Designing an antibody Fv against a Chlorovirus NFACT RNA-binding domain-containing protein

Target sequence: MNMKFFEHNGFSVVAGTNARENDVLTMSSRTGDLWFHASGVPGSHVIVKSAANVDTDTVKFAAGIAAKMSKAPAGAVSVDYTDVSNVEKRKFSKAGEVFLLEFQTVYCRK

Starting Fv, with VH and VL each numbered sequentially: VH: QVQLQQSDAELVKPGASVKISCKASGYTFIRYSMHWAKQKPEQGLEWIGYINPLDGETKYNEKFKGKATLTADKSSSTAYMQLNSLTSEDSAVYFCKRNNTRHWGQGTTLTVSS VL: DIQMTQSPASLSVSVGETVTITCRASENIQNRLAWYQQKQGKSPQLLVYAAGVLADGVPSRFSGSGSGTQYSLKINSLQSEDFGSYYCQHYFNVPFTFGGGTRLEIK

In silico complex, binder last:
């Protein structure tokens, strides 16, 4: 595993670097962790661990990682985020493929 | 256990303002956006907008800019929608809902009597 | 804004029949589509999200399908408790518009 690790404002942030790492990271995360991914394009899953009391700067930081580690073009990038409990892996899903029950969107620049 | 409890029905005169509340419980309020929708008795649903309670960011359907103002109070886990300059066209049931897909409030009926 | 054209507007059917409701989006919405059921006097209830994923607790006789601009909700072997109104909604970009609704009546 070659996941990327970050720390911001006391929160641990982890990003997968390929579809298998994304699955491992997302499926091993727990309720209260925040999940981030660039909307509608291939990219890293980014997790803020134990994020119940997350602040706006940490949300922007993690979204920025998701945008940078995505296939989105340079410029404005939409990033979806949600509690990992809202991220569902369905039977017969491809590696890295998940479905979001509900989510919020934040806009970043790449 | 997620519950969105909306304020009681309102009967108001044209030109007035009203503030509808949506009190959230059973989840971490700042982790989810609050959306609002309008439903007229003989018509379908219209999406009004959302507020992100974490930072107060709002997005509106252009149709409702100037009509609706969305706010949130973190300390009481309550979202608010204020509707201004009311006309009979504003008579409807208004719903809050958590994020874009799931939990809905019970609805608040607004009647604007000419 | 993305327009959602839902059809039919109403439908009268018997218990046991199969029903299909459609929504056409004016633009590609990348499967960011939900289906709701609403009983008279009640809040909408989520049936399907992400175009084809059944929400928890929803009977398997409901299914969603489609991609791009064309989406469908199918109800196999209709039950008496399925009457009411049905709405699609996209959540691809703001505004998150609804379809016009389908009123499903028991014949």
């Amino acid at each position: 595993m070659n996941m990327k690790f970050f720390e911001h404002n006391g929160f641990s942030v982890v990003a997968g670097t390929n579809a298998r790492e994304n699955d491992v990271l997302t499926m091993s995360s727990r309720t209260g962790d925040l999940w981030f991914h660039a909307s509608g394009v291939p990219g890293s899953h980014v997790i803020v661990k134990s994020a119940a009391n997350v602040d706006t700067d940490t949300v922007k930081f993690a979204a920025g990682i998701a945008a940078k580690m995505s296939k989105a073009p340079a410029g404005a990038v939409s990033v979806d985020y949600t509690d990992v409990s809202n991220v569902e892996k369905r039977k017969f899903s491809k590696a890295g493929e998940v479905f979001l029950l509900e989510f919020q969107t934040v806009y970043c620049r790449k | 256990q997620v519950q969105l409890q909306q304020s009681d029905a309102e009967l108001v005169k044209p030109g007035a303002s009203v503030k509808i509340s949506c009190k959230a419980s059973g989840y971490t309020f700042i982790r989810y956006s609050m959306h609002w929708a309008k439903q007229k008795p003989e018509q379908g649903l219209e999406w009004i907008g959302y507020i992100n309670p974490l930072d107060g960011e709002t997005k509106y359907n252009e149709k409702f800019k100037g009509k609706a103002t969305l706010t949130a109070d973190k300390s009481s886990s309550t979202a608010y929608m204020q509707l201004n300059s009311l006309t009979s066209e504003d008579s409807a049931v208004y719903f809050c809902k958590r994020n874009n897909t799931r939990h809905w409030g019970q609805g608040t009926t607004l009647t604007v009597s000419s | 804004d993305i327009q959602m054209t839902q059809s039919p507007a109403s439908l009268s059917v018997s218990v046991g029949e199969t029903v299909t409701i459609t929504c056409r989006a004016s633009e590609n919405i990348q499967n960011r589509l939900a289906w709701y059921q609403q009983k008279q006097g009640k809040s909408p209830q989520l049936l399907v999200y992400a175009a084809g994923v059944l929400a928890d607790g929803v009977p398997s006789r409901f299914s969603g399908s489609g991609s791009g601009t064309q989406y469908s909700l199918k109800i196999n072997s209709l039950q008496s408790e399925d009457f009411g109104s049905y709405y699609c909604q996209h959540y691809f970009n703001v505004p998150f518009t609804f379809g016009g609704g389908t009123r499903l009546e028991i014949k």

Nothing here is measured: every structure and every effect on binding is a computed prediction.

1. In CDR-H1, VH R31 reaches target L34, A51 and D83, and VH Y32 hydrogen-bonds to target N86. VH Y32 and N99 meet target E102, while VL A50 grazes target F99. Is VH R31S+Y32F+N99Q with VL A50D predicted to be the better binder? No, it is predicted far worse, with no reliable pose. Losing a salt bridge and a hydroxyl may matter, but no edit is isolated.

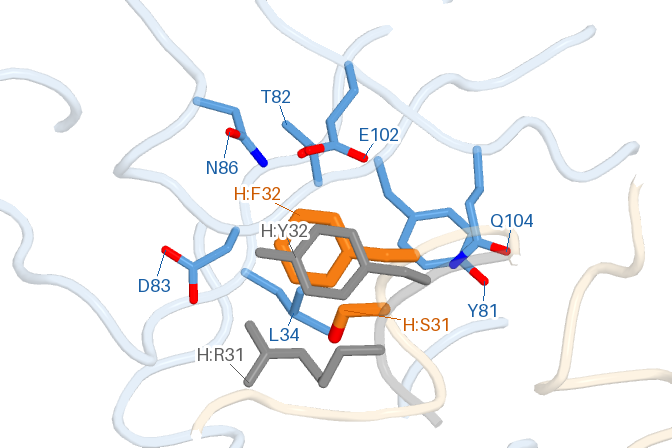
VH R31S+Y32F near target L34, D83 and N86, with old side chains gray, new ones orange and target residues blue. These views use one predicted model apiece and draw its polar contacts as dashes; the discussion ignores those that don't recur across predictions.

2. Besides VH Y32, two tyrosines lie against the target: framework VL Y49 on its F99–L101 loop, and VL Y91 on its F103. Does VH Y32T with VL Y49F+Y91N bind more tightly than the working design in the model? No, predicted binding is far weaker, and the Fv has no dependable placement. Removing two rings probably sacrifices packing.

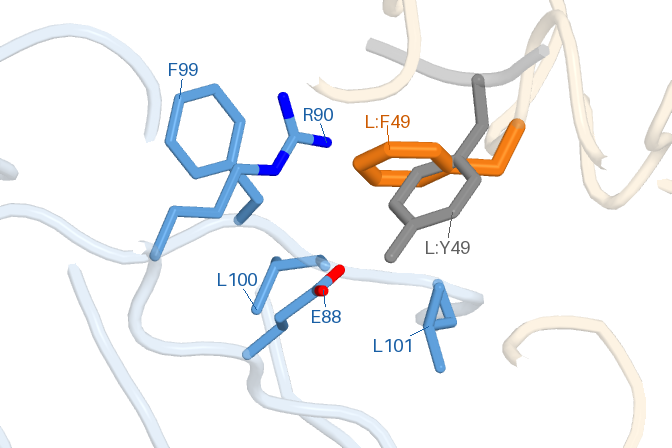
VL Y49F beside target F99, L100 and L101.

3. VH Y32 bonds to target N86, VH S33 bonds to target Q104, VH N100 brushes target E102 and F103, and VH Y50 has no lasting contact. Does VH Y32L+S33W+Y50S+N100Y cost us any predicted binding? Yes, a great deal, and the pose becomes uncertain. Two new bulky rings may crowd the site, and leucine cannot replace the tyrosine's hydrogen bond.

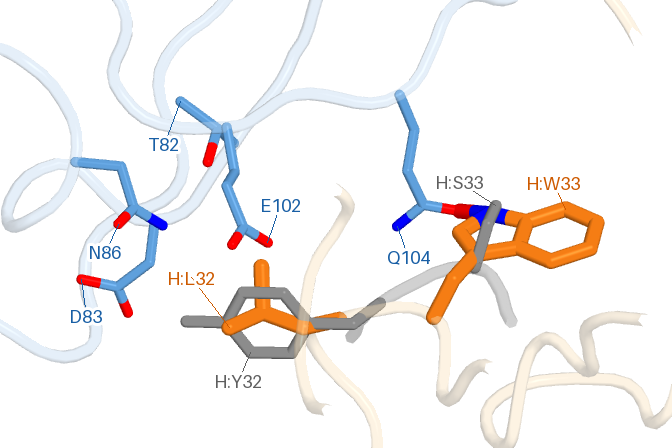
VH Y32L+S33W near target N86, E102 and Q104.

4. VH D55, in CDR-H2, only skims target T56. Would VH D55N strengthen the modelled grip? No, it weakens it greatly, leaving no trustworthy pose. The edit removes a negative charge, but so slight a contact does not explain the result.

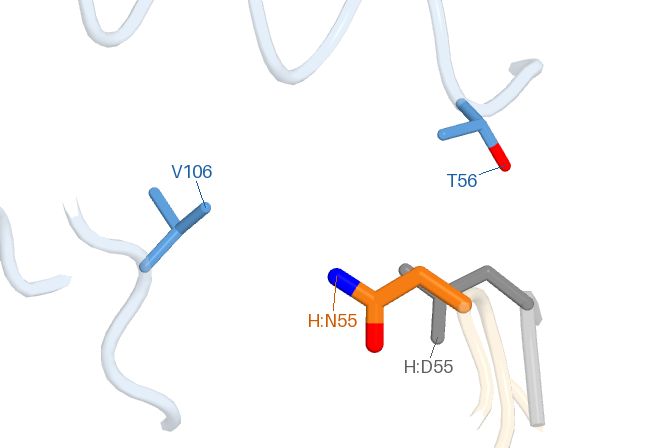
VH D55N with target T56 and V106.

5. VH S33 both packs against and hydrogen-bonds to Q104, on a target strand. True or false: VH S33N would outperform the working design in predicted binding. False, it falls far short, and the model cannot place it confidently. The larger amide may not fit these particular surroundings.

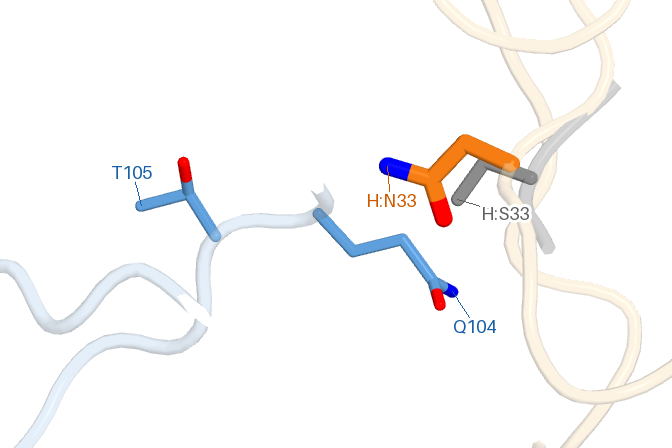
VH S33N, laid onto the earlier design's pose, beside target Q104 and T105.

6. VH T28 grazes target A52, VH R31 and R102 form salt bridges with target D83 and E102 respectively, and VL A55 makes no steady contact. Could VH T28I+R31L+R102A with VL A55Y cost the binder some grip? No, the predicted grip tightens, and this becomes the working design. VH I28 packs against target A52, and VL Y55 covers target L101. VH L31 keeps the contact with target L34, and the backbones of VH L31 and S33 bond to target Q104. Together, the added nonpolar packing and backbone bonds seem to outweigh both lost salt bridges.

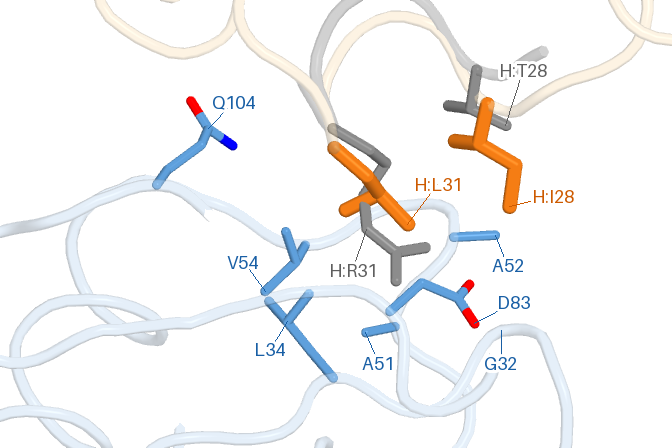
VH T28I+R31L near target L34, A52, D83 and Q104.

7. VH N99, in CDR-H3, rests on target E102 and hydrogen-bonds to it. Is VH N99G predicted to be the better binder? Yes, and the edit is carried forward. Glycine hardly reaches target E102, and VH S33 loses its bonds to target Q104. However, VH Y32 now packs against target D83, and VL R32 bonds to target S39. Removing the side chain may give the loops room to settle.

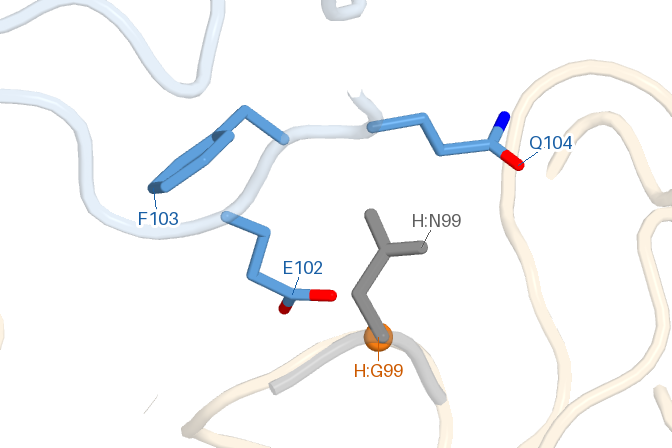
VH N99G beside target E102, F103 and Q104.

8. VH L31 lies against target L34. VL Y49 bonds to target E88 and covers target L100 and L101, VL A50 brushes target F99, and VL Y55 sits on target L101. Does VH L31R with VL Y49V+A50T+Y55F bind more tightly in the model? No, predicted binding is far weaker. VH R31 regains the bridge to target D83 and VL T50 packs against target F99, but VL V49 keeps only target L101 and VL F55 loses contact. Thinner coverage of that hydrophobic loop is a plausible cause.

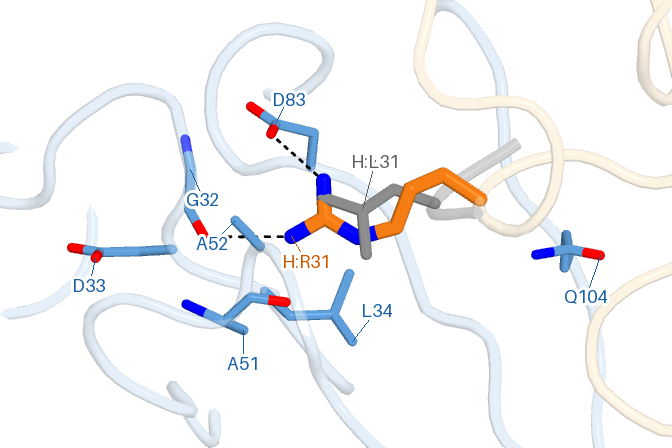
VH L31R near target L34, D83 and Q104.

9. VH S33 now only packs against target Q104, while VL L33 and G52 have no consistent contact. Does VH S33N with VL L33F+G52S cost us predicted binding? No, it gains, and all three edits join the working design. VH N33 still meets target Q104, VL S52 grazes target R90, and VL F33 stays off the target. VH N100 and T101 gain hydrogen bonds to target E102, while VH R98 loses its bridge there and VH N52 its bonds to target Y81 and Q104. VH S33N fared badly alone in trial 5, so its effect seems to depend on the accompanying or earlier edits.

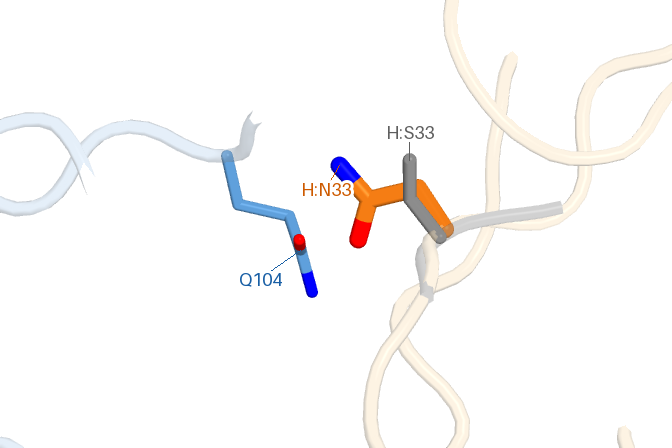
VH S33N beside target Q104.

10. VL Q30, in CDR-L1, has no steady hold on the target. Would VL Q30R strengthen the modelled grip? No, binding stays roughly where it was, and the edit is not kept. Nearby VL R32 picks up a bond to target S39, but the new arginine finds no partner, which probably explains the tie.

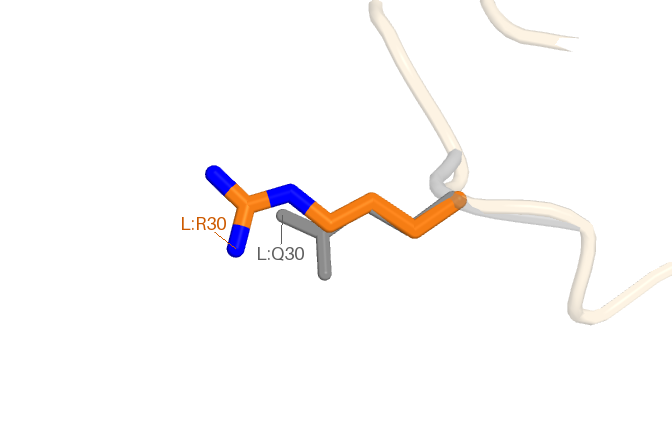
VL Q30R, with no target residue close enough to draw.

11. VH I30 lightly touches target A52 and V54. True or false: VH I30T would outperform the working design in predicted binding. False, the two about tie, and isoleucine stays. Threonine still brushes target A52, so this edge position appears to tolerate a smaller, more polar side chain.

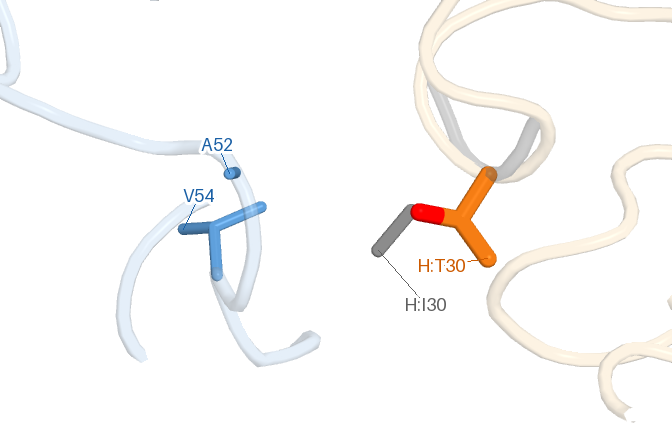
VH I30T near target A52 and V54.

12. VH N52 skims target Y81, VH L54 rests on target D55 and T56, and VH G99 just reaches target E102. Could VH N52Q+L54I+G99H loosen the predicted grip? Yes, greatly, and no convincing pose remains. Histidine may fill the room that glycine opened, though either CDR-H2 edit could also be responsible.

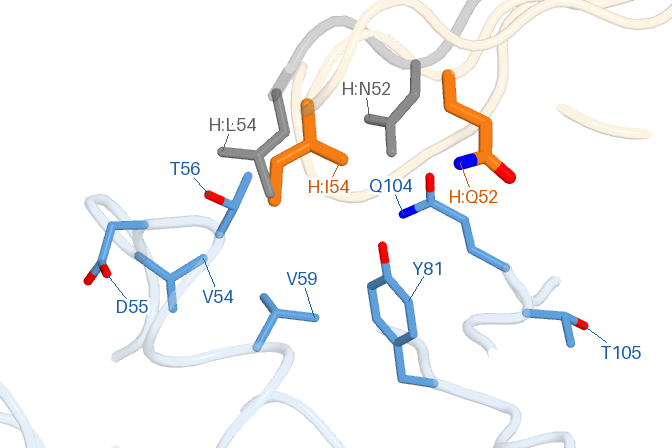
VH N52Q+L54I near target D55, T56 and Y81.

13. VH R98 grazes target N86 and E102, and VL R32 pairs with target D80 while lying on target F103. VL V53 packs against target R90 and F99, and VL Y55 against target L101. Is VH R98N with VL R32K+V53Q+Y55H predicted to be the better binder? No, it is predicted worse. VL Q53 and Y49 gain bonds to target R90, and the VL packing persists. But VH N98 loses contact and VL K32, though still positive, misses target D80, which may account for the drop.

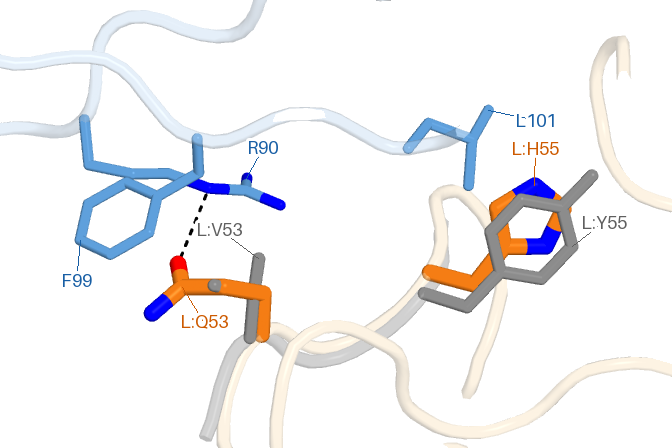
VL V53Q+Y55H beside target R90, F99 and L101.

14. VL Y49 covers target L100 and L101. Does VL Y49R bind more tightly in the model? No, predicted binding is far weaker. The arginine bridges to target E102 and keeps target L101, but leaves target L100, while VH T101 loses hydrogen bonds to target L101 and E102. A ring seems to suit these leucines better, and the new charge may compete with CDR-H3.

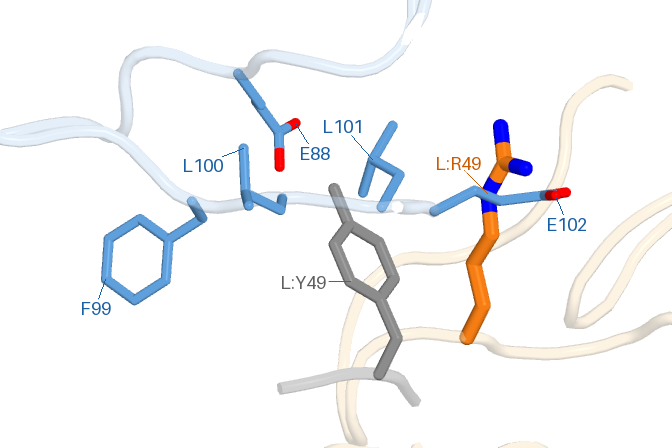
VL Y49R beside target L100, L101 and E102.

15. VL R32 and Y91 both press on target F103, the arginine also pairing with target D80, and VL S52 brushes target R90. Does VL R32L+S52P+Y91Q cost us predicted binding? Yes, heavily, and the pose shifts. VL L32 moves to target F99, VL Q91 loses contact, and VH Y32 and N100 lose their bonds to target N86 and F103. The original arginine and tyrosine probably help anchor the Fv.

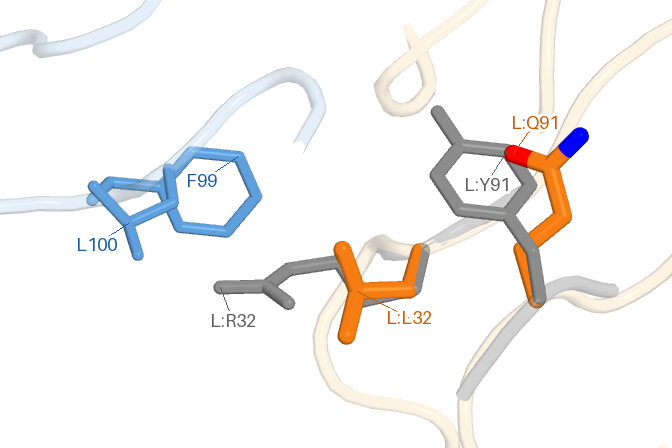
VL R32L+Y91Q near target F99 and L100, with the old binder laid onto the new pose.

16. VH L31 meets target L34 and Q104. VL R32 and Y91 hold target F103, and VL Y49 covers target L100 and L101. Would VH L31M with VL R32S+Y49D+Y91V strengthen the modelled grip? No, it weakens it sharply, and the Fv shifts. VH M31 spreads over target L34, V54 and Y81, but VL S32 only grazes target F99, and VL D49 and V91 lose contact. Extra VH packing apparently cannot replace those VL contacts.

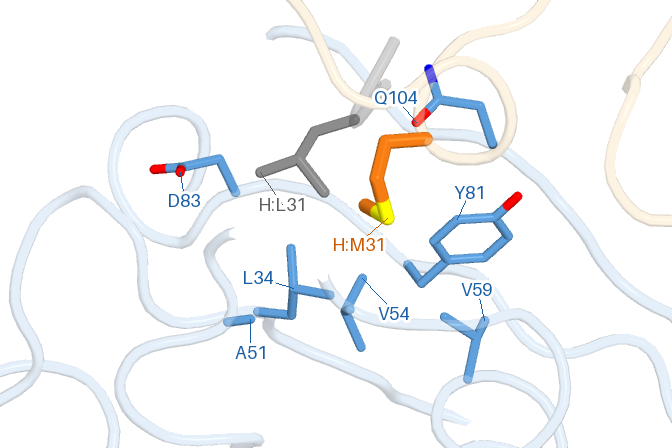
VH L31M near target L34, V54 and Y81.

The best design overall comes from trial 9 and carries VH T28I+R31L+S33N+N99G+R102A with VL L33F+G52S+A55Y. It is predicted to bind far better than the start, with a confidently modelled interface.

Final sequence: VH: QVQLQQSDAELVKPGASVKISCKASGYIFILYNMHWAKQKPEQGLEWIGYINPLDGETKYNEKFKGKATLTADKSSSTAYMQLNSLTSEDSAVYFCKRGNTAHWGQGTTLTVSS VL: DIQMTQSPASLSVSVGETVTITCRASENIQNRFAWYQQKQGKSPQLLVYAASVLYDGVPSRFSGSGSGTQYSLKINSLQSEDFGSYYCQHYFNVPFTFGGGTRLEIK

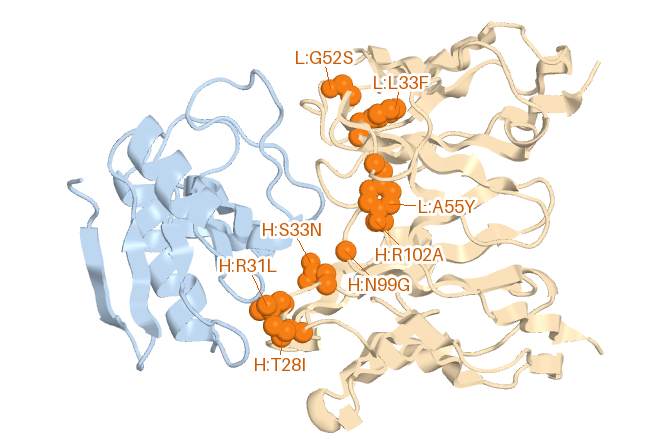
The final complex, with the target pale blue, the binder pale orange and side chains that differ from the start as orange spheres.

The predictions favor a binder that covers the target's F99–Q104 stretch. On VL, that means aromatic Y49 and Y55 over the target's leucines, Y91 against target F103, and R32 reaching both target F103 and D80. On VH, they favor glycine at 99, with N100, T101 and A102 hydrogen-bonding to target L101–F103, largely through backbone atoms. VH Y32 supplies a bond to target N86, and nonpolar VH I28 and L31 suit target A52 and L34, although both arrived in a group of edits.

The predictions argue against arginine at VL 49 and against replacing VL R32 and Y91 together. They also suggest caution with bulk at VH 99 and with VH D55N, tested only in the starting design. A salt bridge alone is no guarantee of better predicted binding: here, packing on the target's hydrophobic loop and hydrogen bonds along it appear to count for more.